The starting design is an 86-residue minibinder that lays its third and fourth helices against a helical stretch of large ribosomal subunit protein uL29 from Chloroflexota.

Target: MKTEEIRKLTIDKIEEEIEDAREKLMRMRFQIATGELKDQNLPRTTRREIARLLTVLREKRAEPKTEGEA

Starting design: SLIEEFLKNKEGKIILLKIILNVLKDEKDSPLYKFIKYELKEVEEEEVDDEELEDSLKFLIKELKKQPKSFKKVAEEVEEEEEENQ

From the binder's third helix, Pro31, Phe35 and Tyr38 cover target Arg29, Phe30, Ile32 and Ala33, while Glu39 forms a salt bridge with Arg29. From the fourth, Glu51 and Asp55 pair with target Arg22, Glu52 pairs with target Arg29 and Arg47, Ser56 hydrogen-bonds to Arg29, and Phe59 rests on target Met26 and Phe30.

All structures and binding outcomes here are computed predictions, not measurements. Replacements are always in the binder, and each trial is compared with the working design, the best so far.

## Trial 1: position 38

The p.Tyr38Gln variant's predicted grip on the target loosens. The tyrosine lies against target Arg29, Ile32 and Ala33, whereas glutamine finds no lasting partner in this setting. A new backbone hydrogen bond between binder Glu52 and Arg29 apparently cannot make up for the lost packing.

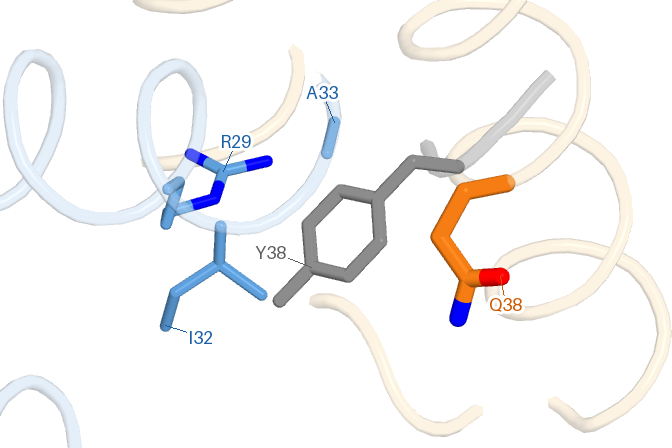
The p.Tyr38Gln site with target Arg29, Ile32 and Ala33, showing the old side chain in gray, the new in orange and target residues in blue. The close-ups each come from a single predicted structure, whose polar contacts are dashed; a bond that most other predictions lack is treated as absent in the text.

## Trial 2: position 35

In the modelled complex, p.Phe35Tyr binds less favorably than the working design. The ring keeps target Arg29, Phe30 and Ala33 and also reaches Met26, so the contacts do not explain the decline. The added hydroxyl may be costly to bury on this largely nonpolar patch.

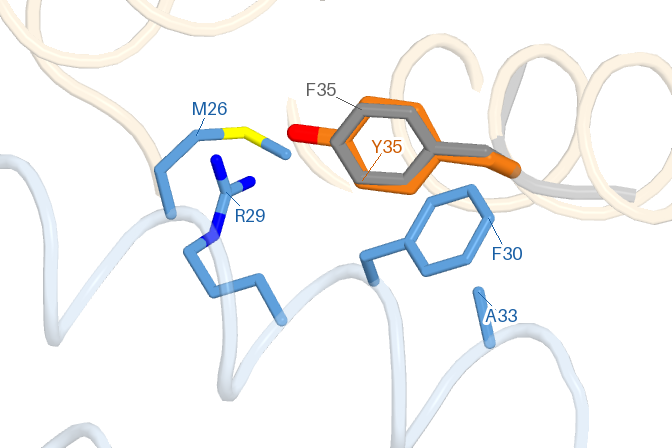
The p.Phe35Tyr site with target Met26, Arg29, Phe30 and Ala33.

## Trial 3: position 42

For p.Glu42Val, the prediction is far worse than for the working design, and no reliable pose emerges. The glutamate only grazes target Arg47, which seems too little to account for this. Valine is short, branched and a poor helix former, so it may unsettle the third helix.

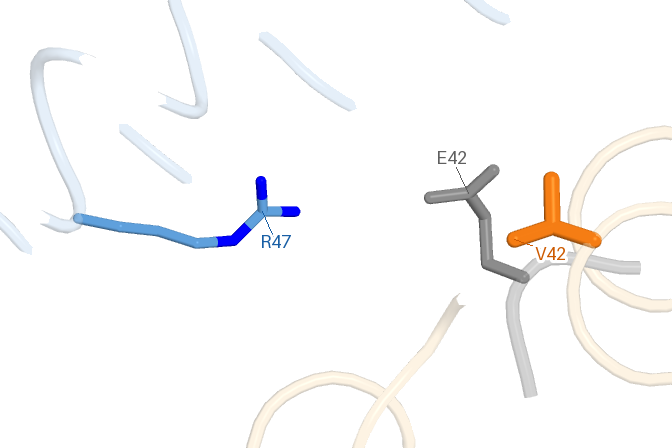
The p.Glu42Val site with target Arg47.

## Trial 4: position 39

With p.Glu39Ala, the predicted interaction is essentially undisturbed. Target Arg29 loses its salt bridges to both this residue and binder Glu52, while binder Glu42 gains one with target Arg47. An acid at 39 looks dispensable, though the starting design stays in place.

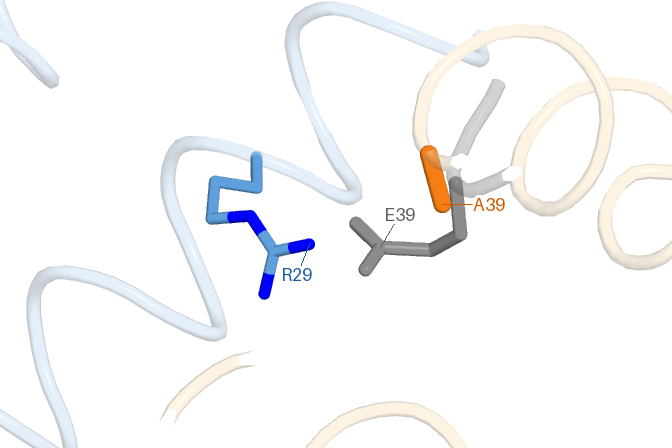
The p.Glu39Ala site with target Arg29.

## Trial 5: positions 39 and 48

Incorporating p.Glu39Thr + p.Val48Ile is expected to boost affinity. Threonine trades the salt bridge with target Arg29 for a hydrogen bond, and the loop isoleucine brushes target Arg47 as well as Arg29. Binder Glu42 and Glu52 shift their pairings as in the previous trial, so the hydrogen bond or the bulkier loop residue could make the difference. Both are carried forward.

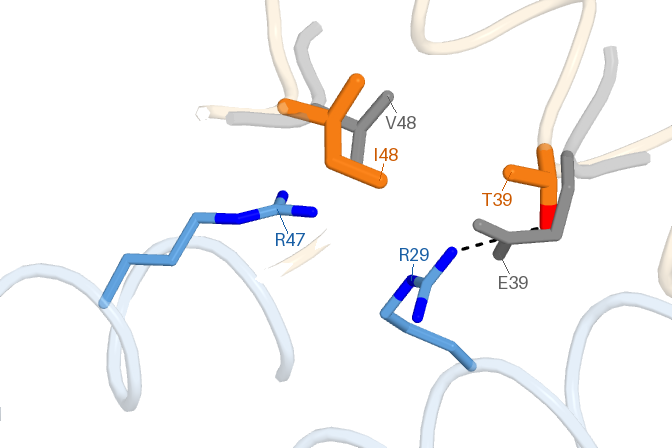
The p.Glu39Thr + p.Val48Ile sites with target Arg29 and Arg47.

## Trial 6: position 38

After p.Tyr38Gln on this new background, the modelled interface is plausibly less stable. Glutamine again makes no persistent contact in place of the ring's packing, and binder Phe35 slips off target Met26 and Ala33. Gains elsewhere, including binder Pro31 against target Thr34, seem insufficient.

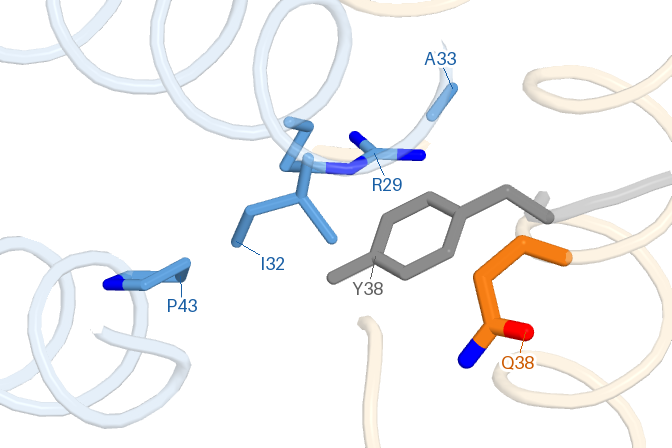
The p.Tyr38Gln site with target Arg29, Ile32, Ala33 and Pro43.

## Trial 7: position 52

The p.Glu52Lys variant's predicted grip loosens drastically, leaving no trustworthy pose. The glutamate sits against target Leu25 and forms a salt bridge with target Arg47. Lysine probably brings repulsion to this arginine-rich surface where there was attraction.

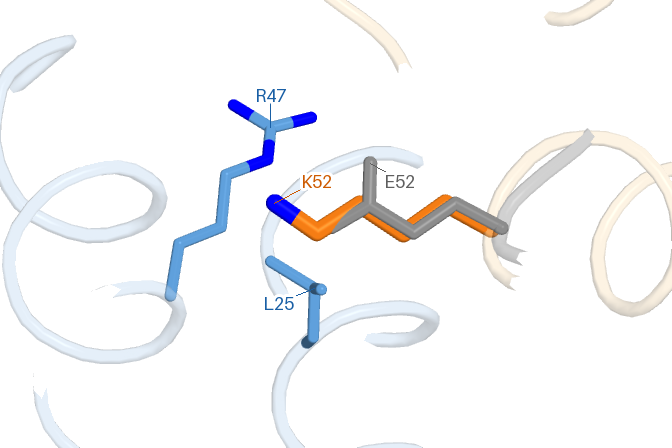
The p.Glu52Lys variant laid onto the earlier design's pose, with target Leu25 and Arg47.

## Trial 8: positions 22, 32 and 51

In the modelled complex, p.Asn22Lys + p.Leu32Ile + p.Glu51Gln binds about as favorably as the working design. Binder residue 22 stays clear of the target, and binder residue 32 only skims target Phe30 either way. Gln51 still lies against target Arg22 but gives up the salt bridge, suggesting that this charge matters little. None of the three is kept.

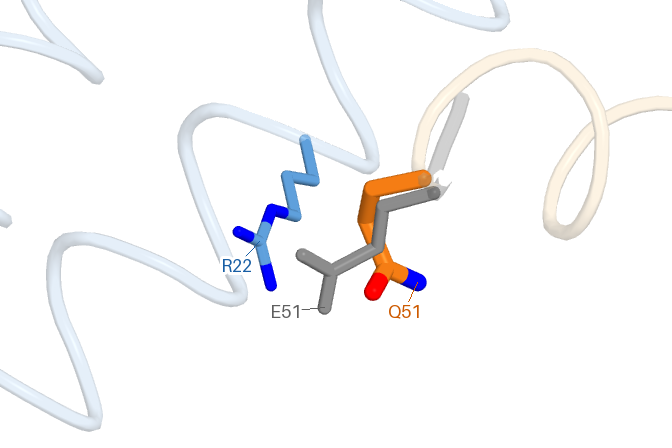
The p.Glu51Gln site with target Arg22.

## Trial 9: position 48

For p.Ile48Phe, the prediction is worse than for the working design. Isoleucine lightly touches target Arg29 and Arg47, while phenylalanine settles on Arg29 alone. The firmer contact brings no benefit, perhaps because a rigid ring fits this loop poorly.

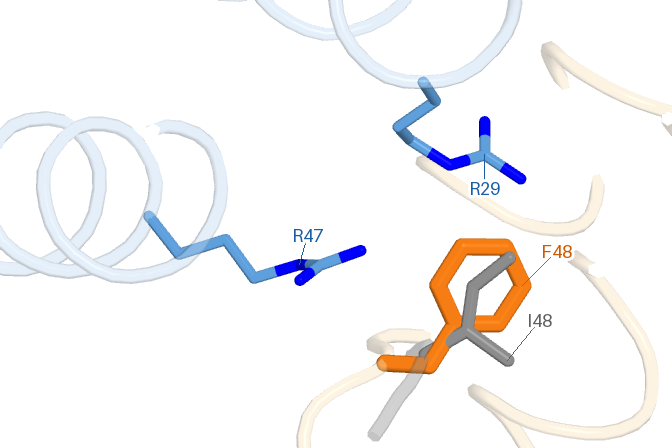
The p.Ile48Phe site with target Arg29 and Arg47.

## Trial 10: position 82

With p.Glu82His, the predicted interaction is reinforced, and the replacement joins the working design. Neither side chain at this fifth-helix position makes a steady contact with the target, so the interface offers no explanation. An indirect effect on the binder's fold is possible.

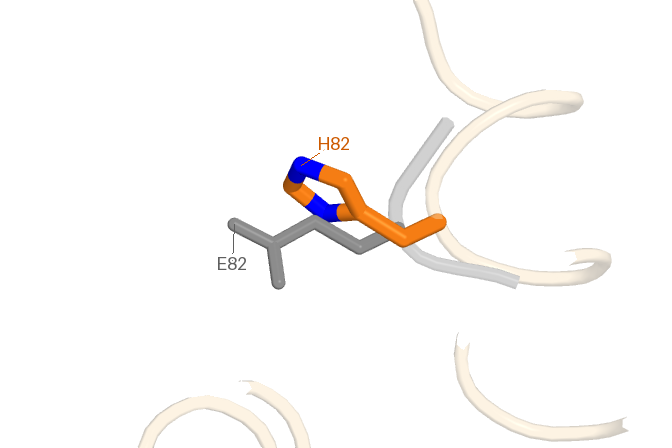
The p.Glu82His site, with no target residue near enough to draw.

## Trial 11: positions 38, 42 and 51

Incorporating p.Tyr38Gln + p.Glu42Met + p.Glu51Gln is expected to boost affinity. This time Gln38 hydrogen-bonds to target Arg29, including its backbone, and packs against Arg29 and Ala33. Met42 stays against Arg29 without the glutamate's salt bridges to Arg29 and Arg47, and Gln51 likewise keeps only its packing on target Arg22. Binder Pro31, Lys34 and Glu52 gain contacts with target Thr34, Ala33 and Met26 respectively, while binder Phe35 leaves Met26 and Ala33.

Glutamine at 38 was unfavorable alone twice, so its new bonds probably depend on the changed surroundings. No single replacement can take the credit, and all three are carried forward.

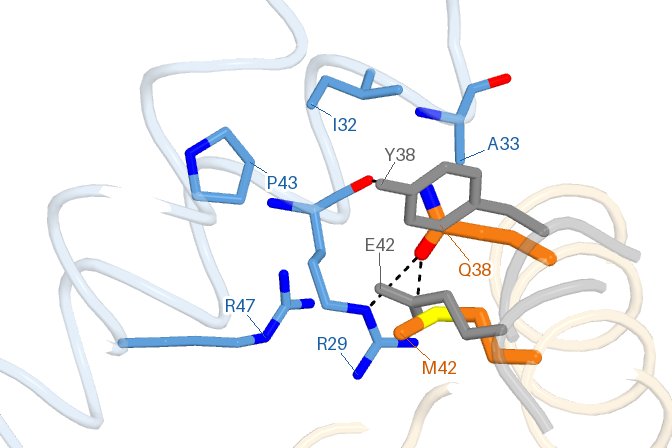
The p.Tyr38Gln + p.Glu42Met sites with target Arg29, Ile32, Ala33, Pro43 and Arg47.

## Trial 12: position 35

After p.Phe35Leu, the modelled interface is plausibly less stable. Leucine still meets target Arg29 and Phe30, but binder Gln38 loses target Ala33 and binder Glu52 loses target Met26. The broad, flat phenyl ring may fill this spot better and help seat its neighbors.

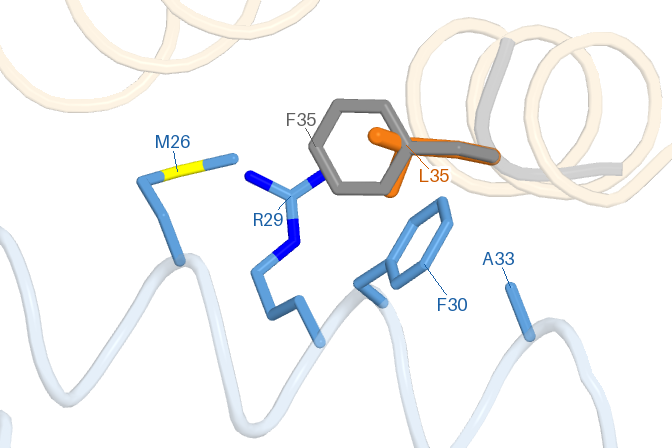
The p.Phe35Leu site with target Met26, Arg29, Phe30 and Ala33.

## Trial 13: positions 38, 42 and 53

The p.Gln38Ala + p.Met42Glu + p.Leu53Ile variant's predicted grip loosens sharply. Alanine cannot make the glutamine's hydrogen bonds to target Arg29 and only grazes target Ala33. Glu42 regains its salt bridges to target Arg29 and Arg47, but binder Glu52 loses its own to Arg29, and residue 53 stays off the interface. The missing bonds at 38 are a likely cause, though the trial does not isolate them.

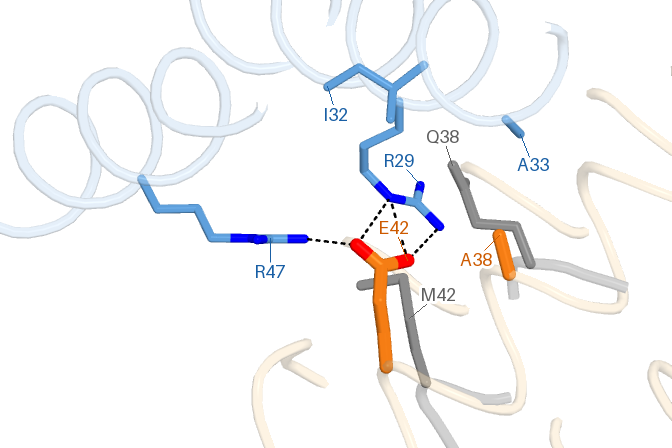
The p.Gln38Ala + p.Met42Glu sites with target Arg29, Ile32, Ala33 and Arg47.

## Trial 14: position 31

In the modelled complex, p.Pro31Thr binds less favorably than the working design. Threonine touches target Phe30 and Thr34 just as proline does, though binder Gln38 loses target Ala33. Proline's rigidity may help set the start of the third helix.

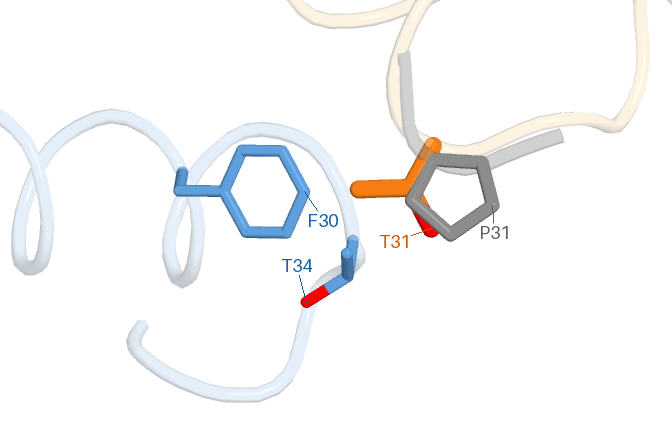
The p.Pro31Thr site with target Phe30 and Thr34.

## Trial 15: position 52

For p.Glu52Tyr, the prediction is far worse than for the working design. Tyrosine lies against target Leu25, Met26, Arg29 and Arg47 and hydrogen-bonds to Arg29, but both salt bridges disappear. Binder Gln38 also loses its packing on Arg29 and its bond to that backbone. Wider coverage seems a poor substitute for negative charge here.

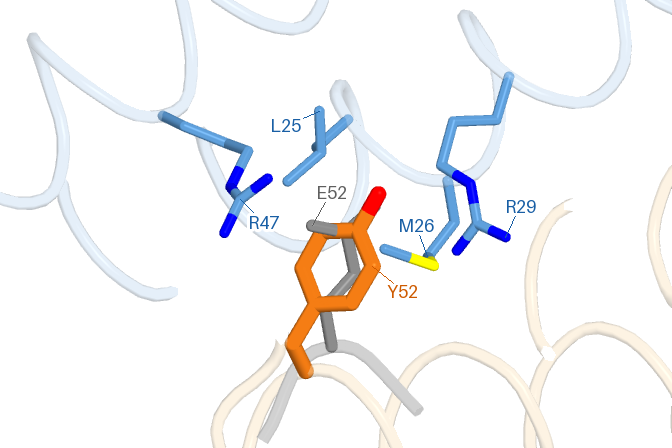
The p.Glu52Tyr site with target Leu25, Met26, Arg29 and Arg47.

## Trial 16: positions 35 and 55

With p.Phe35Val + p.Asp55Ala, the predicted interaction is severely undermined. Val35 keeps target Arg29 and Phe30 and adds a backbone hydrogen bond to Arg29, yet binder Gln38 loses much of its hold. Ala55 touches target Arg22 but gives up the aspartate's salt bridge to it and the contact with target Met26. Either smaller side chain could be responsible, or both.

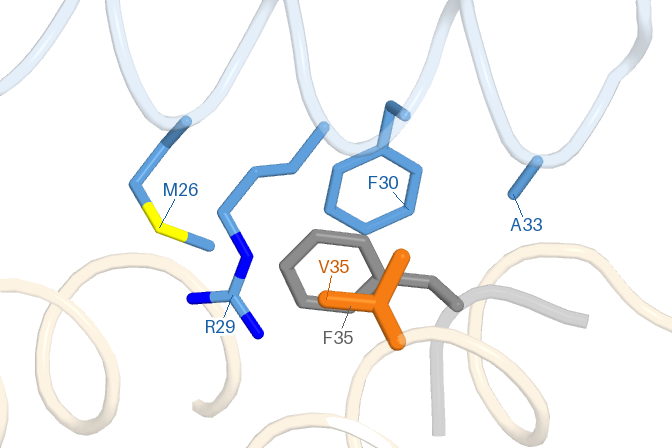
The p.Phe35Val site with target Met26, Arg29, Phe30 and Ala33.

## Trial 17: positions 31, 38 and 52

Incorporating p.Pro31Ala + p.Gln38Thr + p.Glu52Lys is expected to reduce affinity greatly, and no dependable pose is found. The variant removes the proline facing target Phe30 and Thr34, shortens the side chain bonded to target Arg29, and reverses the charge between target Arg29 and Arg47. Lysine at 52 alone cost an earlier design its pose, so it may be enough here.

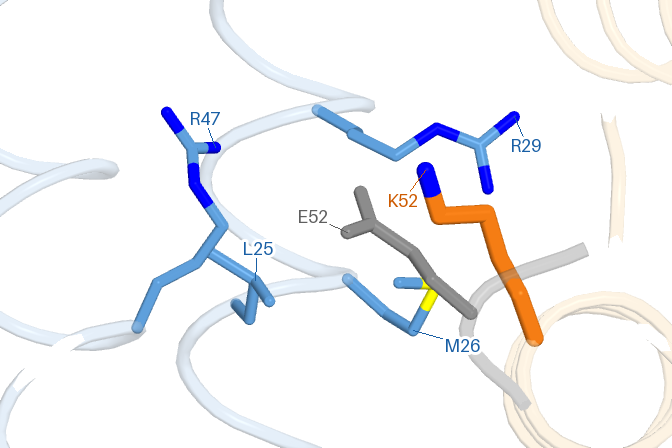
The p.Glu52Lys site with target Leu25, Met26, Arg29 and Arg47.

## The resulting design and what the target favors

The best design comes from trial 11 and carries p.Tyr38Gln + p.Glu39Thr + p.Glu42Met + p.Val48Ile + p.Glu51Gln + p.Glu82His. It is predicted to bind far better than the start, with a confidently modelled interface.

Final design: SLIEEFLKNKEGKIILLKIILNVLKDEKDSPLYKFIKQTLKMVEEEEIDDQELEDSLKFLIKELKKQPKSFKKVAEEVEEEHEENQ

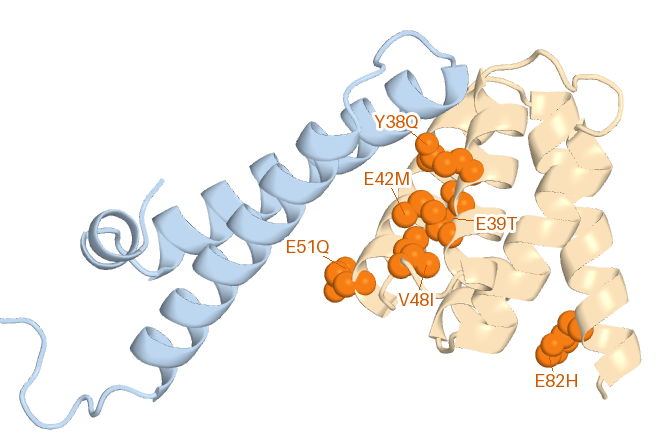
The whole final complex, with the target in pale blue, the binder in pale orange and side chains that differ from the start as orange spheres.

The predictions favor a binder that surrounds target Arg29 with both hydrogen bonds and packing, supplied here by Gln38, Thr39, Ser56 and Met42. Glutamine at 38 is favored only in combination; as a lone change, it falls behind tyrosine. Negative charge appears most valuable at binder Glu52, between target Arg29 and Arg47, while the acids at 39, 42 and 51 can give way to suitable neutral residues. Binder Asp55 is worth keeping opposite target Arg22, although it was never changed alone.

On the patch formed by target Met26, Phe30, Ala33 and Thr34, the models prefer phenylalanine at binder position 35 and proline at 31, with the untested Phe59 completing the cover. They disfavor lysine or tyrosine at 52, tyrosine or leucine at 35, valine at 42 and phenylalanine at 48. Across this surface, extra contacts alone do not predict tighter binding, and each side chain's charge, shape and neighbors appear to matter more.